The target is hemagglutinin/amebocyte aggregation factor from Limulus polyphemus.

Target sequence: WVNDWDGALNFQCQLKDSIKTISSIHSNHHEDRRWNFGCERTLRDPSCYFTNYVNDWDKLLHFTCKSGEAIAGFNSYHDNRREDRRWKIYCCKDKNKCTDYRTCAWTGYVNSWDGDLHYTVPKDYVLTGVISEHDNHREDRRWKFQHCRLKNC

Starting minibinder sequence: NKEEFRKTFAKFVEELMKELKEFNEEAEEYFAHLERTFEAVIEAAKDEEAIKEFLEQQREHFEDFKREQEENQ

Structure prediction before any mutation:
């Protein structure tokens, strides 16, 4: 796991890799999640950056990297009073690549409330976006992911 | 109310389409992608603020798309 309960999370794939697998477990006691990530070589000549925080406390997280970018990491911190996390996204732009919008798809919710999360990016796709719904009663989030192919442009 | 959010999104899309010089195949693909993204968001959205923030982000992505289309012409 890349974070402790209530601890900061900072994960970046190695250069030229992007996120392949996402795993998470929830603790009712901590009202938080621990995360793990796998990476895959998908990029040839990337330039990468972290966004600013993409969500407010207790609110919908919706974020998509720009055209030709893949998600290659995450940064997050937990606030015990709010029992929630704010997130930054690590986007990598591959030179001479654009998003092939025809191929983009969103998953349904990949986890139940308080349940384990496991997601694998389909073969030949990259992770490009995230949606996360917060529930104040459960003090947890459910997630959807967007995957797309990149094309030469 | 999701029905009202759908009306707001439809109006937003109509405004974006009017800003393009030419509505080509790439524009069709872009707007189909935008519609699929909206459907994923509206399922998770709980209030009007979430929709407003979604549309603001989509305006930024559209400005980049529009600029790329003009640079390639």
């Amino acid at each position: 796991w890349v974070n402790d309960w209530d601890g900061a999370l900072n994960f970046q794939c190695q250069l030229k890799d992007s996120i392949k697998t996402i795993s998470s477990i929830h603790s009712n006691h901590h009202e938080d999640r621990r995360w793990n990530f796998g990476c895959e070589r998908t990029l040839r000549d990337p330039s990468c950056y972290f966004t600013n925080y993409v969500n407010d406390w207790d609110k919908l997280l919706h974020f998509t990297c720009k055209s030709g970018e893949a998600i290659a990491g995450f940064n997050s911190y937990h606030d015990n009073r709010r029992e929630d996390r704010r997130w930054k996204i690590y986007c990598c732009k591959d030179k001479n690549k654009c998003t092939d919008y025809r191929t983009c798809a969103w998953t349904g919710y990949v986890n139940s409330w308080d349940g384990d999360l496991h997601y694998t990016v389909p073969k030949d796709y990259v992770l490009t976006g995230v949606i996360s719904e917060h529930d104040n009663h459960r003090e947890d989030r459910r997630w959807k992911f967007q995957h797309c192919r990149l094309k030469n442009c | 109310n999701k029905e009202e959010f759908r009306k707001t999104f439809a109006k937003f899309v109509e405004e974006l389409m009017k800003e393009l010089k030419e509505f080509n195949e790439e524009a069709e693909e872009y707007f189909a992608h935008l519609e699929r993204t909206f459907e994923a968001v509206i399922e998770a959205a709980k209030d009007e603020e979430a929709i407003k923030e979604f549309l603001e982000q989509q305006r930024e992505h559209f400005e980049d798309f529009k600029r790329e289309q003009e640079e390639n012409q």

All structures here are computational predictions, and each outcome comes from scoring the modelled interface, not from measurement.

## Variant 1: Q57M

Q57M, in the binder's third helix, is predicted to be tolerated, scoring about level with the starting design. Gln57 hydrogen-bonds to the target backbone at His62 and Thr64 and rests against target Phe63. Methionine gives up those bonds but lies against both His62 and Phe63, so nonpolar contact may offset the loss. The starting design remains the running best.

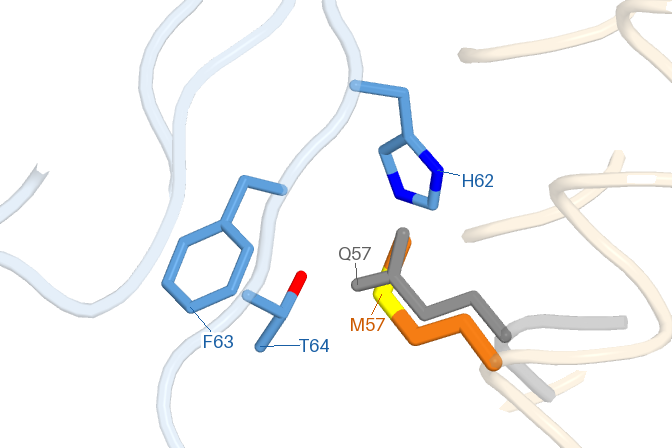
Q57M, with the old side chain in gray, the new one in orange, and target His62, Phe63 and Thr64 in blue. Only one of the repeated predictions is pictured each time, with dashes for its possible hydrogen bonds; the text follows the consensus of the predictions, so the two can differ.

## Variant 2: H33Y

With H33Y, in the second helix, the modelled interface improves. Tyrosine sits against target Tyr101 and Cys104, just as histidine does, while binder Ala44 gains contact with target Glu133. Since position 33 keeps its partners, a plausible explanation is that the larger ring covers this aromatic and sulfur-containing patch more fully. H33Y is carried forward.

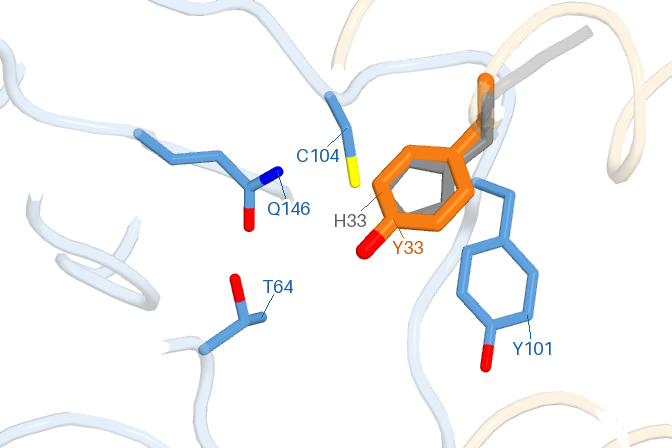
H33Y beside target Thr64, Tyr101, Cys104 and Gln146.

## Variant 3: A44V

A44V, near the end of the second helix, scores far below the running best. Alanine touches target Glu133, whereas valine meets target Leu60 and Tyr109. Some contacts appear farther away, but the binder's neighboring residues suffer: Ala40 loses its backbone hydrogen bond to target Lys144, Glu43 loses its salt bridge to the same lysine, and Val41 leaves target Ile131. The branched side chain may push this stretch of helix out of place. Ala44 stays.

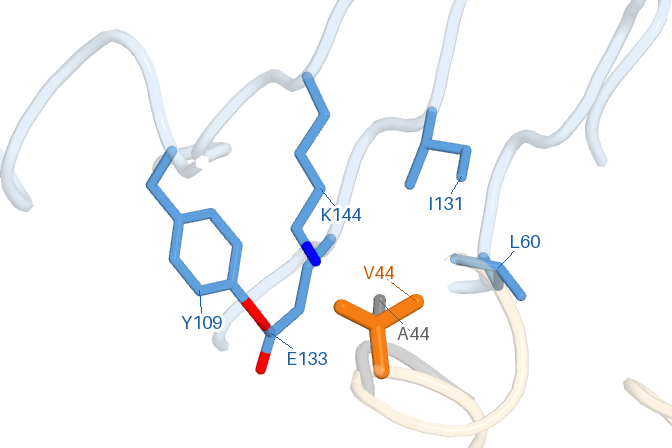
A44V among target Leu60, Tyr109, Ile131, Glu133 and Lys144.

## Variant 4: Q57A

Computed binding is essentially unchanged by Q57A. Glutamine's hydrogen bonds to target His62 and Thr64 and its contact with Phe63 disappear, and alanine finds no lasting partner. Salt bridges from binder Lys46 to target Glu133 and from binder Asp47 to target Lys59 also go. The contacts do not explain why these losses cost so little, and the swap is not kept.

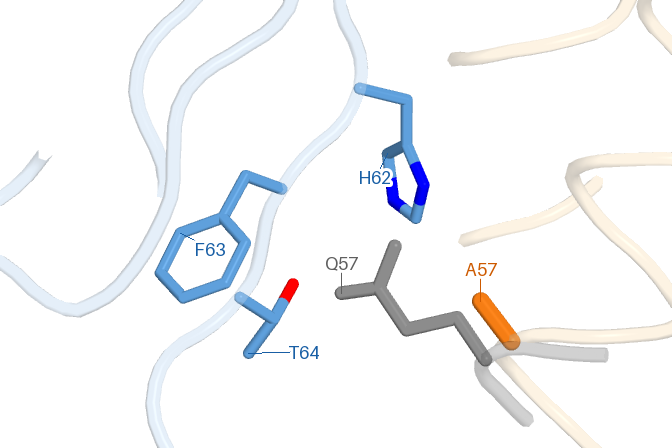
Q57A opposite target His62, Phe63 and Thr64.

## Variant 5: F54S

F54S, in the third helix, is predicted to stabilize the complex. Phenylalanine leans on target His62; serine keeps that contact and adds a hydrogen bond to it. Elsewhere, the backbone of binder Glu26 gains a hydrogen bond to target Tyr101, and binder Glu29 is no longer near the like-charged target Asp100, although contacts with target Lys59 and Lys66 are lost. A small hydroxyl group may suit the polar histidine ring better than a bulky phenyl group does. F54S joins H33Y in the running best.

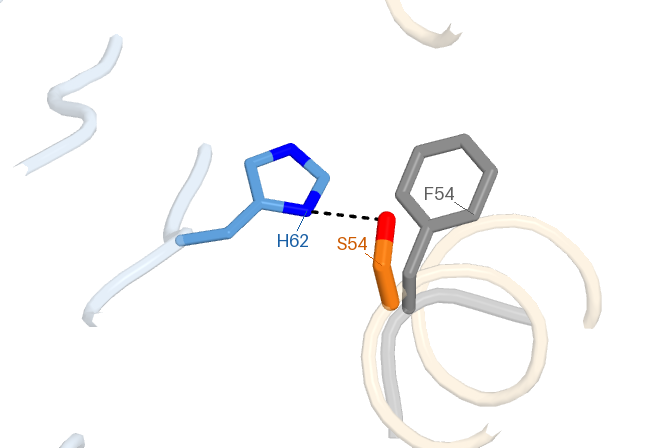
F54S next to target His62.

## Variant 6: E43W

The modelled interface deteriorates with E43W, in the second helix. Glu43 forms a salt bridge with target Lys144 and lies against target Tyr109, to which its backbone also hydrogen-bonds. Tryptophan retains only the backbone bond. The likely cost is the lost charge pair, with no packing from the large ring to repay it. Glu43 is retained.

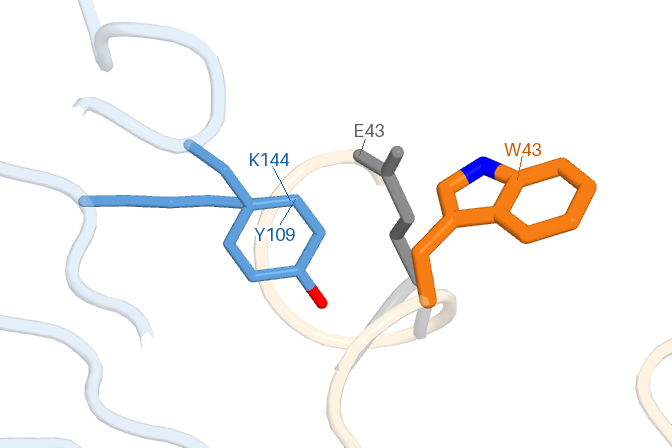
E43W with target Tyr109 and Lys144.

## Variant 7: S54H

S54H scores below the running best. Like serine, histidine both touches and hydrogen-bonds to target His62, so that bond alone cannot account for serine's advantage. Other polar contacts appear, but the backbones of binder Glu26 and Glu43 lose their bonds to target Tyr101 and Tyr109, respectively. Serine outscores both ring-bearing residues, which suggests that small size matters here. Ser54 stays.

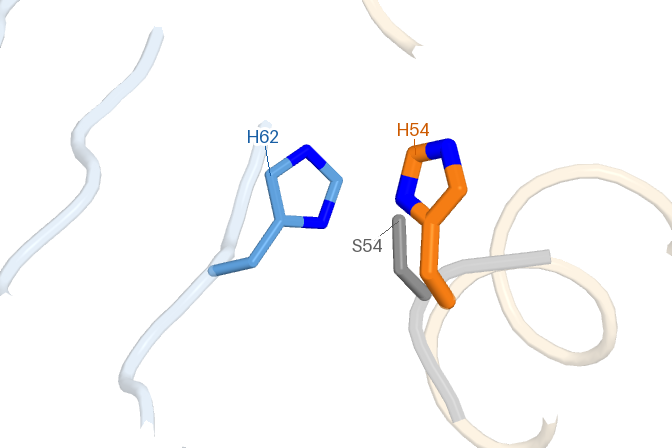
S54H alongside target His62.

## Variant 8: E29A+A44V

Computed binding goes down with E29A+A44V, both in the second helix. Ala29 still touches target Arg102 but cannot form glutamate's salt bridge, and binder Glu25 now pairs with that arginine. Val44 presses against target Leu60, Tyr109, Ile131 and Glu133, which alanine only grazes, and binder Val41 again loses contact with Ile131. Variant 3 makes crowding by valine the likelier cause, though this pair cannot separate the effects. The running best is unchanged.

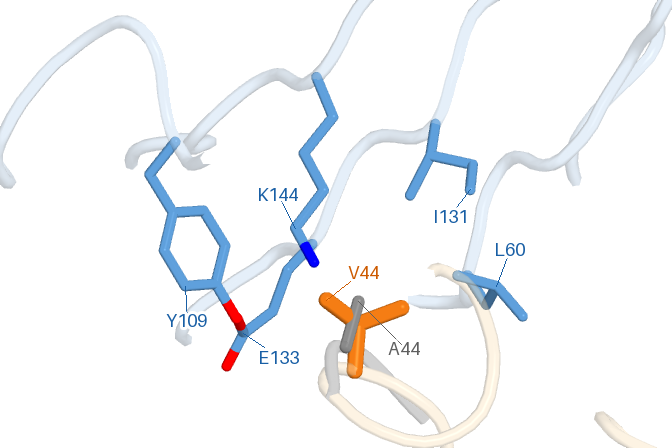
A44V surrounded by target Leu60, Tyr109, Ile131, Glu133 and Lys144.

## Variant 9: Q57M

Q57M, now on a binder carrying Tyr33 and Ser54, scores on a par with the running best. Methionine again trades hydrogen bonds to the target backbone for packing against His62 and Phe63. Binder Gln58 also reaches His62, while binder Glu26 loses its backbone bond to target Tyr101. The gains and losses appear to cancel, and Gln57 remains.

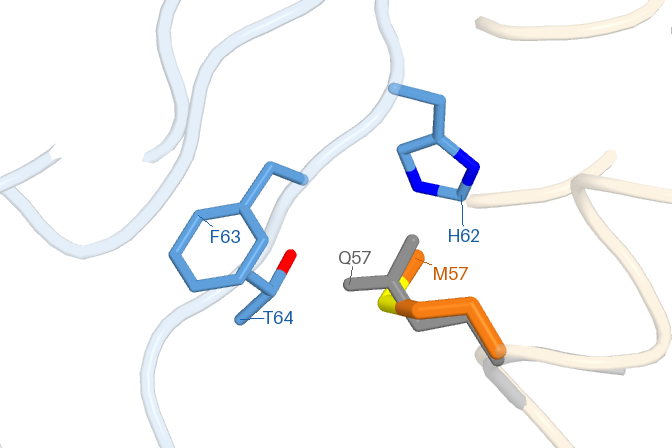
Q57M near target His62, Phe63 and Thr64.

## Variant 10: R36Y+F65A

R36Y+F65A, spanning the second and third helices, is predicted to be severely damaging. In the running best, Arg36 hydrogen-bonds to the target backbone at Tyr101 and Cys104, while Phe65 only brushes Tyr101. The variant cannot be placed reliably on the target, so its contacts are unknown. Tyrosine probably cannot reproduce the bonds made by arginine's flexible, donor-rich side chain, but removing the Phe65 ring could also matter. Neither swap is kept.

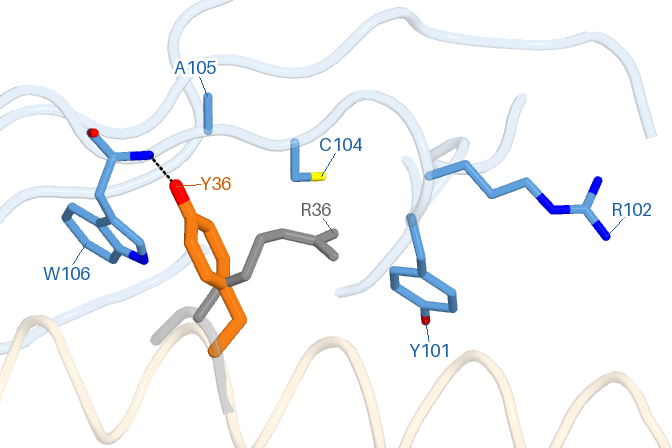
R36Y with target Tyr101, Arg102, Cys104, Ala105 and Trp106.

## Variant 11: E29A+E53S

E29A+E53S is predicted to be advantageous. Ala29 gives up the salt bridge to target Arg102 while staying in contact with it, and binder Glu26 exchanges its backbone bond to target Tyr101 for a salt bridge with target Lys151. In the third helix, Glu53 sits near the similarly negative target Asp56, whereas serine makes no persistent contact. Relief of that repulsion is a reasonable explanation, but neither swap is tested alone. Both are carried forward.

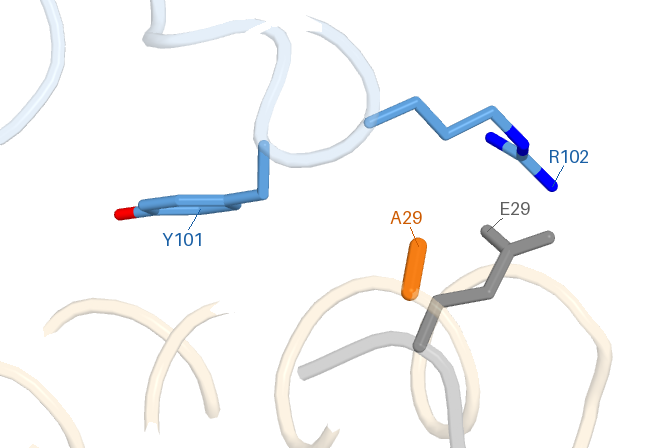
E29A beside target Tyr101 and Arg102.

## Variant 12: Q57M

With Ala29 and Ser53 in place, Q57M is predicted to destabilize the complex. The local exchange is familiar: bonds to the target backbone give way to contact with His62 and Phe63. This time binder Val41 also parts from target Ile131 and binder Glu68 loses its hydrogen bond to target Ser67, despite a new salt bridge from binder Lys46 to target Asp135. These distant changes may explain why a previously neutral swap now carries a cost. Gln57 stays.

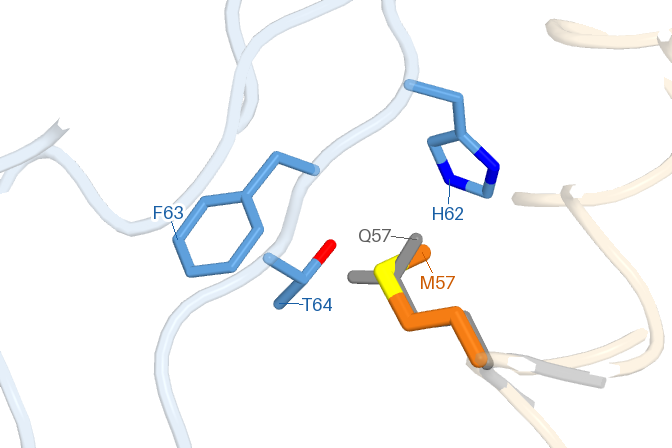
Q57M facing target His62, Phe63 and Thr64.

## Variant 13: T37F+N72M

Computed binding goes down sharply with T37F+N72M. Thr37, in the second helix, nestles against target Trp106 and hydrogen-bonds to it, while Asn72, at the end of the third helix, scarcely reaches target Cys153. No dependable arrangement of the new complex emerges. Phenylalanine removes the hydroxyl and adds considerable bulk, making it the stronger suspect, although N72M cannot be excluded. Both swaps are dropped.

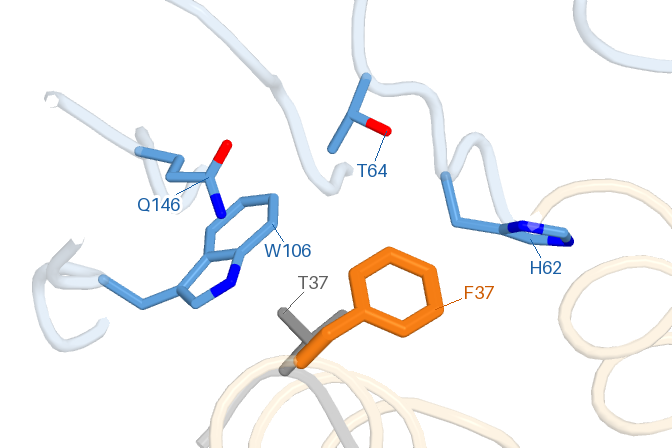
T37F among target His62, Thr64, Trp106 and Gln146.

## Variant 14: Y33M+T37L

Y33M+T37L scores far below the running best. The swaps remove the aromatic ring lying against target Tyr101 and Cys104 and the hydroxyl bonded to target Trp106, on neighboring turns of the second helix. The binder's placement is too uncertain to describe new contacts. Both variants that replace Thr37 fare very poorly, consistent with a need for a small polar residue there, but each includes another swap. The pair is not kept.

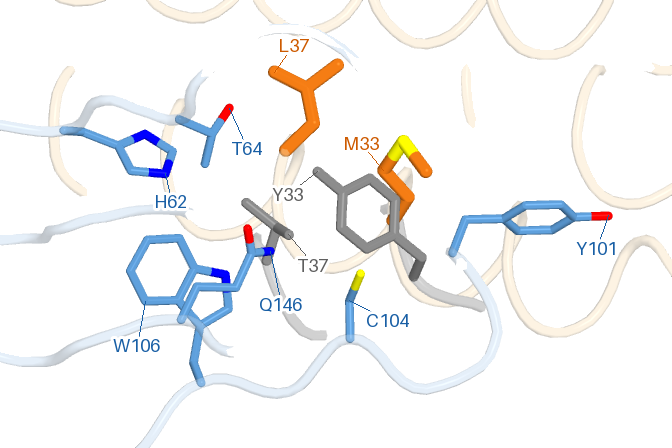
Y33M+T37L with target residues including Tyr101, Cys104 and Trp106.

## The overall best design

The best design carries E29A+H33Y+E53S+F54S and scores far above the start, with a confidently predicted interface.

Final sequence: NKEEFRKTFAKFVEELMKELKEFNEEAEAYFAYLERTFEAVIEAAKDEEAIKSSLEQQREHFEDFKREQEENQ

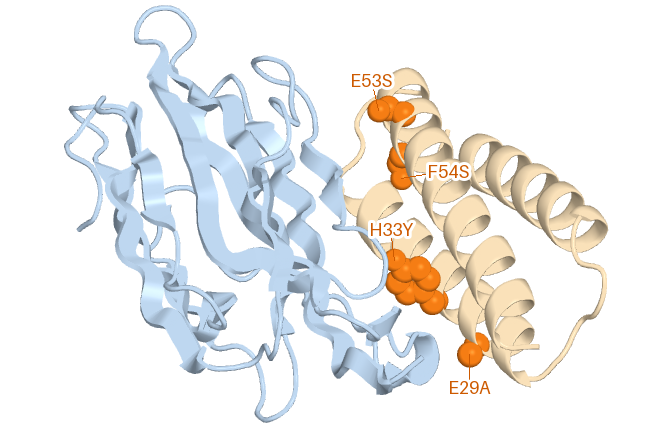
The whole final complex, with the target in pale blue, the binder in pale orange and the side chains that differ from the start as orange spheres.

## What the predictions favor

The predictions favor a second helix with an aromatic Tyr33 against target Tyr101 and Cys104, a hydrogen-bond donor, Arg36, reaching their backbone, and a small polar Thr37 at target Trp106. The evidence for Arg36 and Thr37 comes only from paired swaps. Farther along, binder Ala40 and Val41 supply compact packing, acidic Glu43 pairs with target Lys144, and position 44 does better as alanine than as valine.

On the third helix, the models prefer a small hydrogen-bonding serine at 54, facing target His62. They also favor neutral Ser53 in place of an acid near target Asp56, at least together with Ala29. Position 57 is more permissive, though neither replacement outscores glutamine.

The changes to avoid, by these predictions, are added bulk at binder position 44, rings at 54, tryptophan in place of the charge at 43, and probably large nonpolar residues at 37 or loss of the arginine at 36.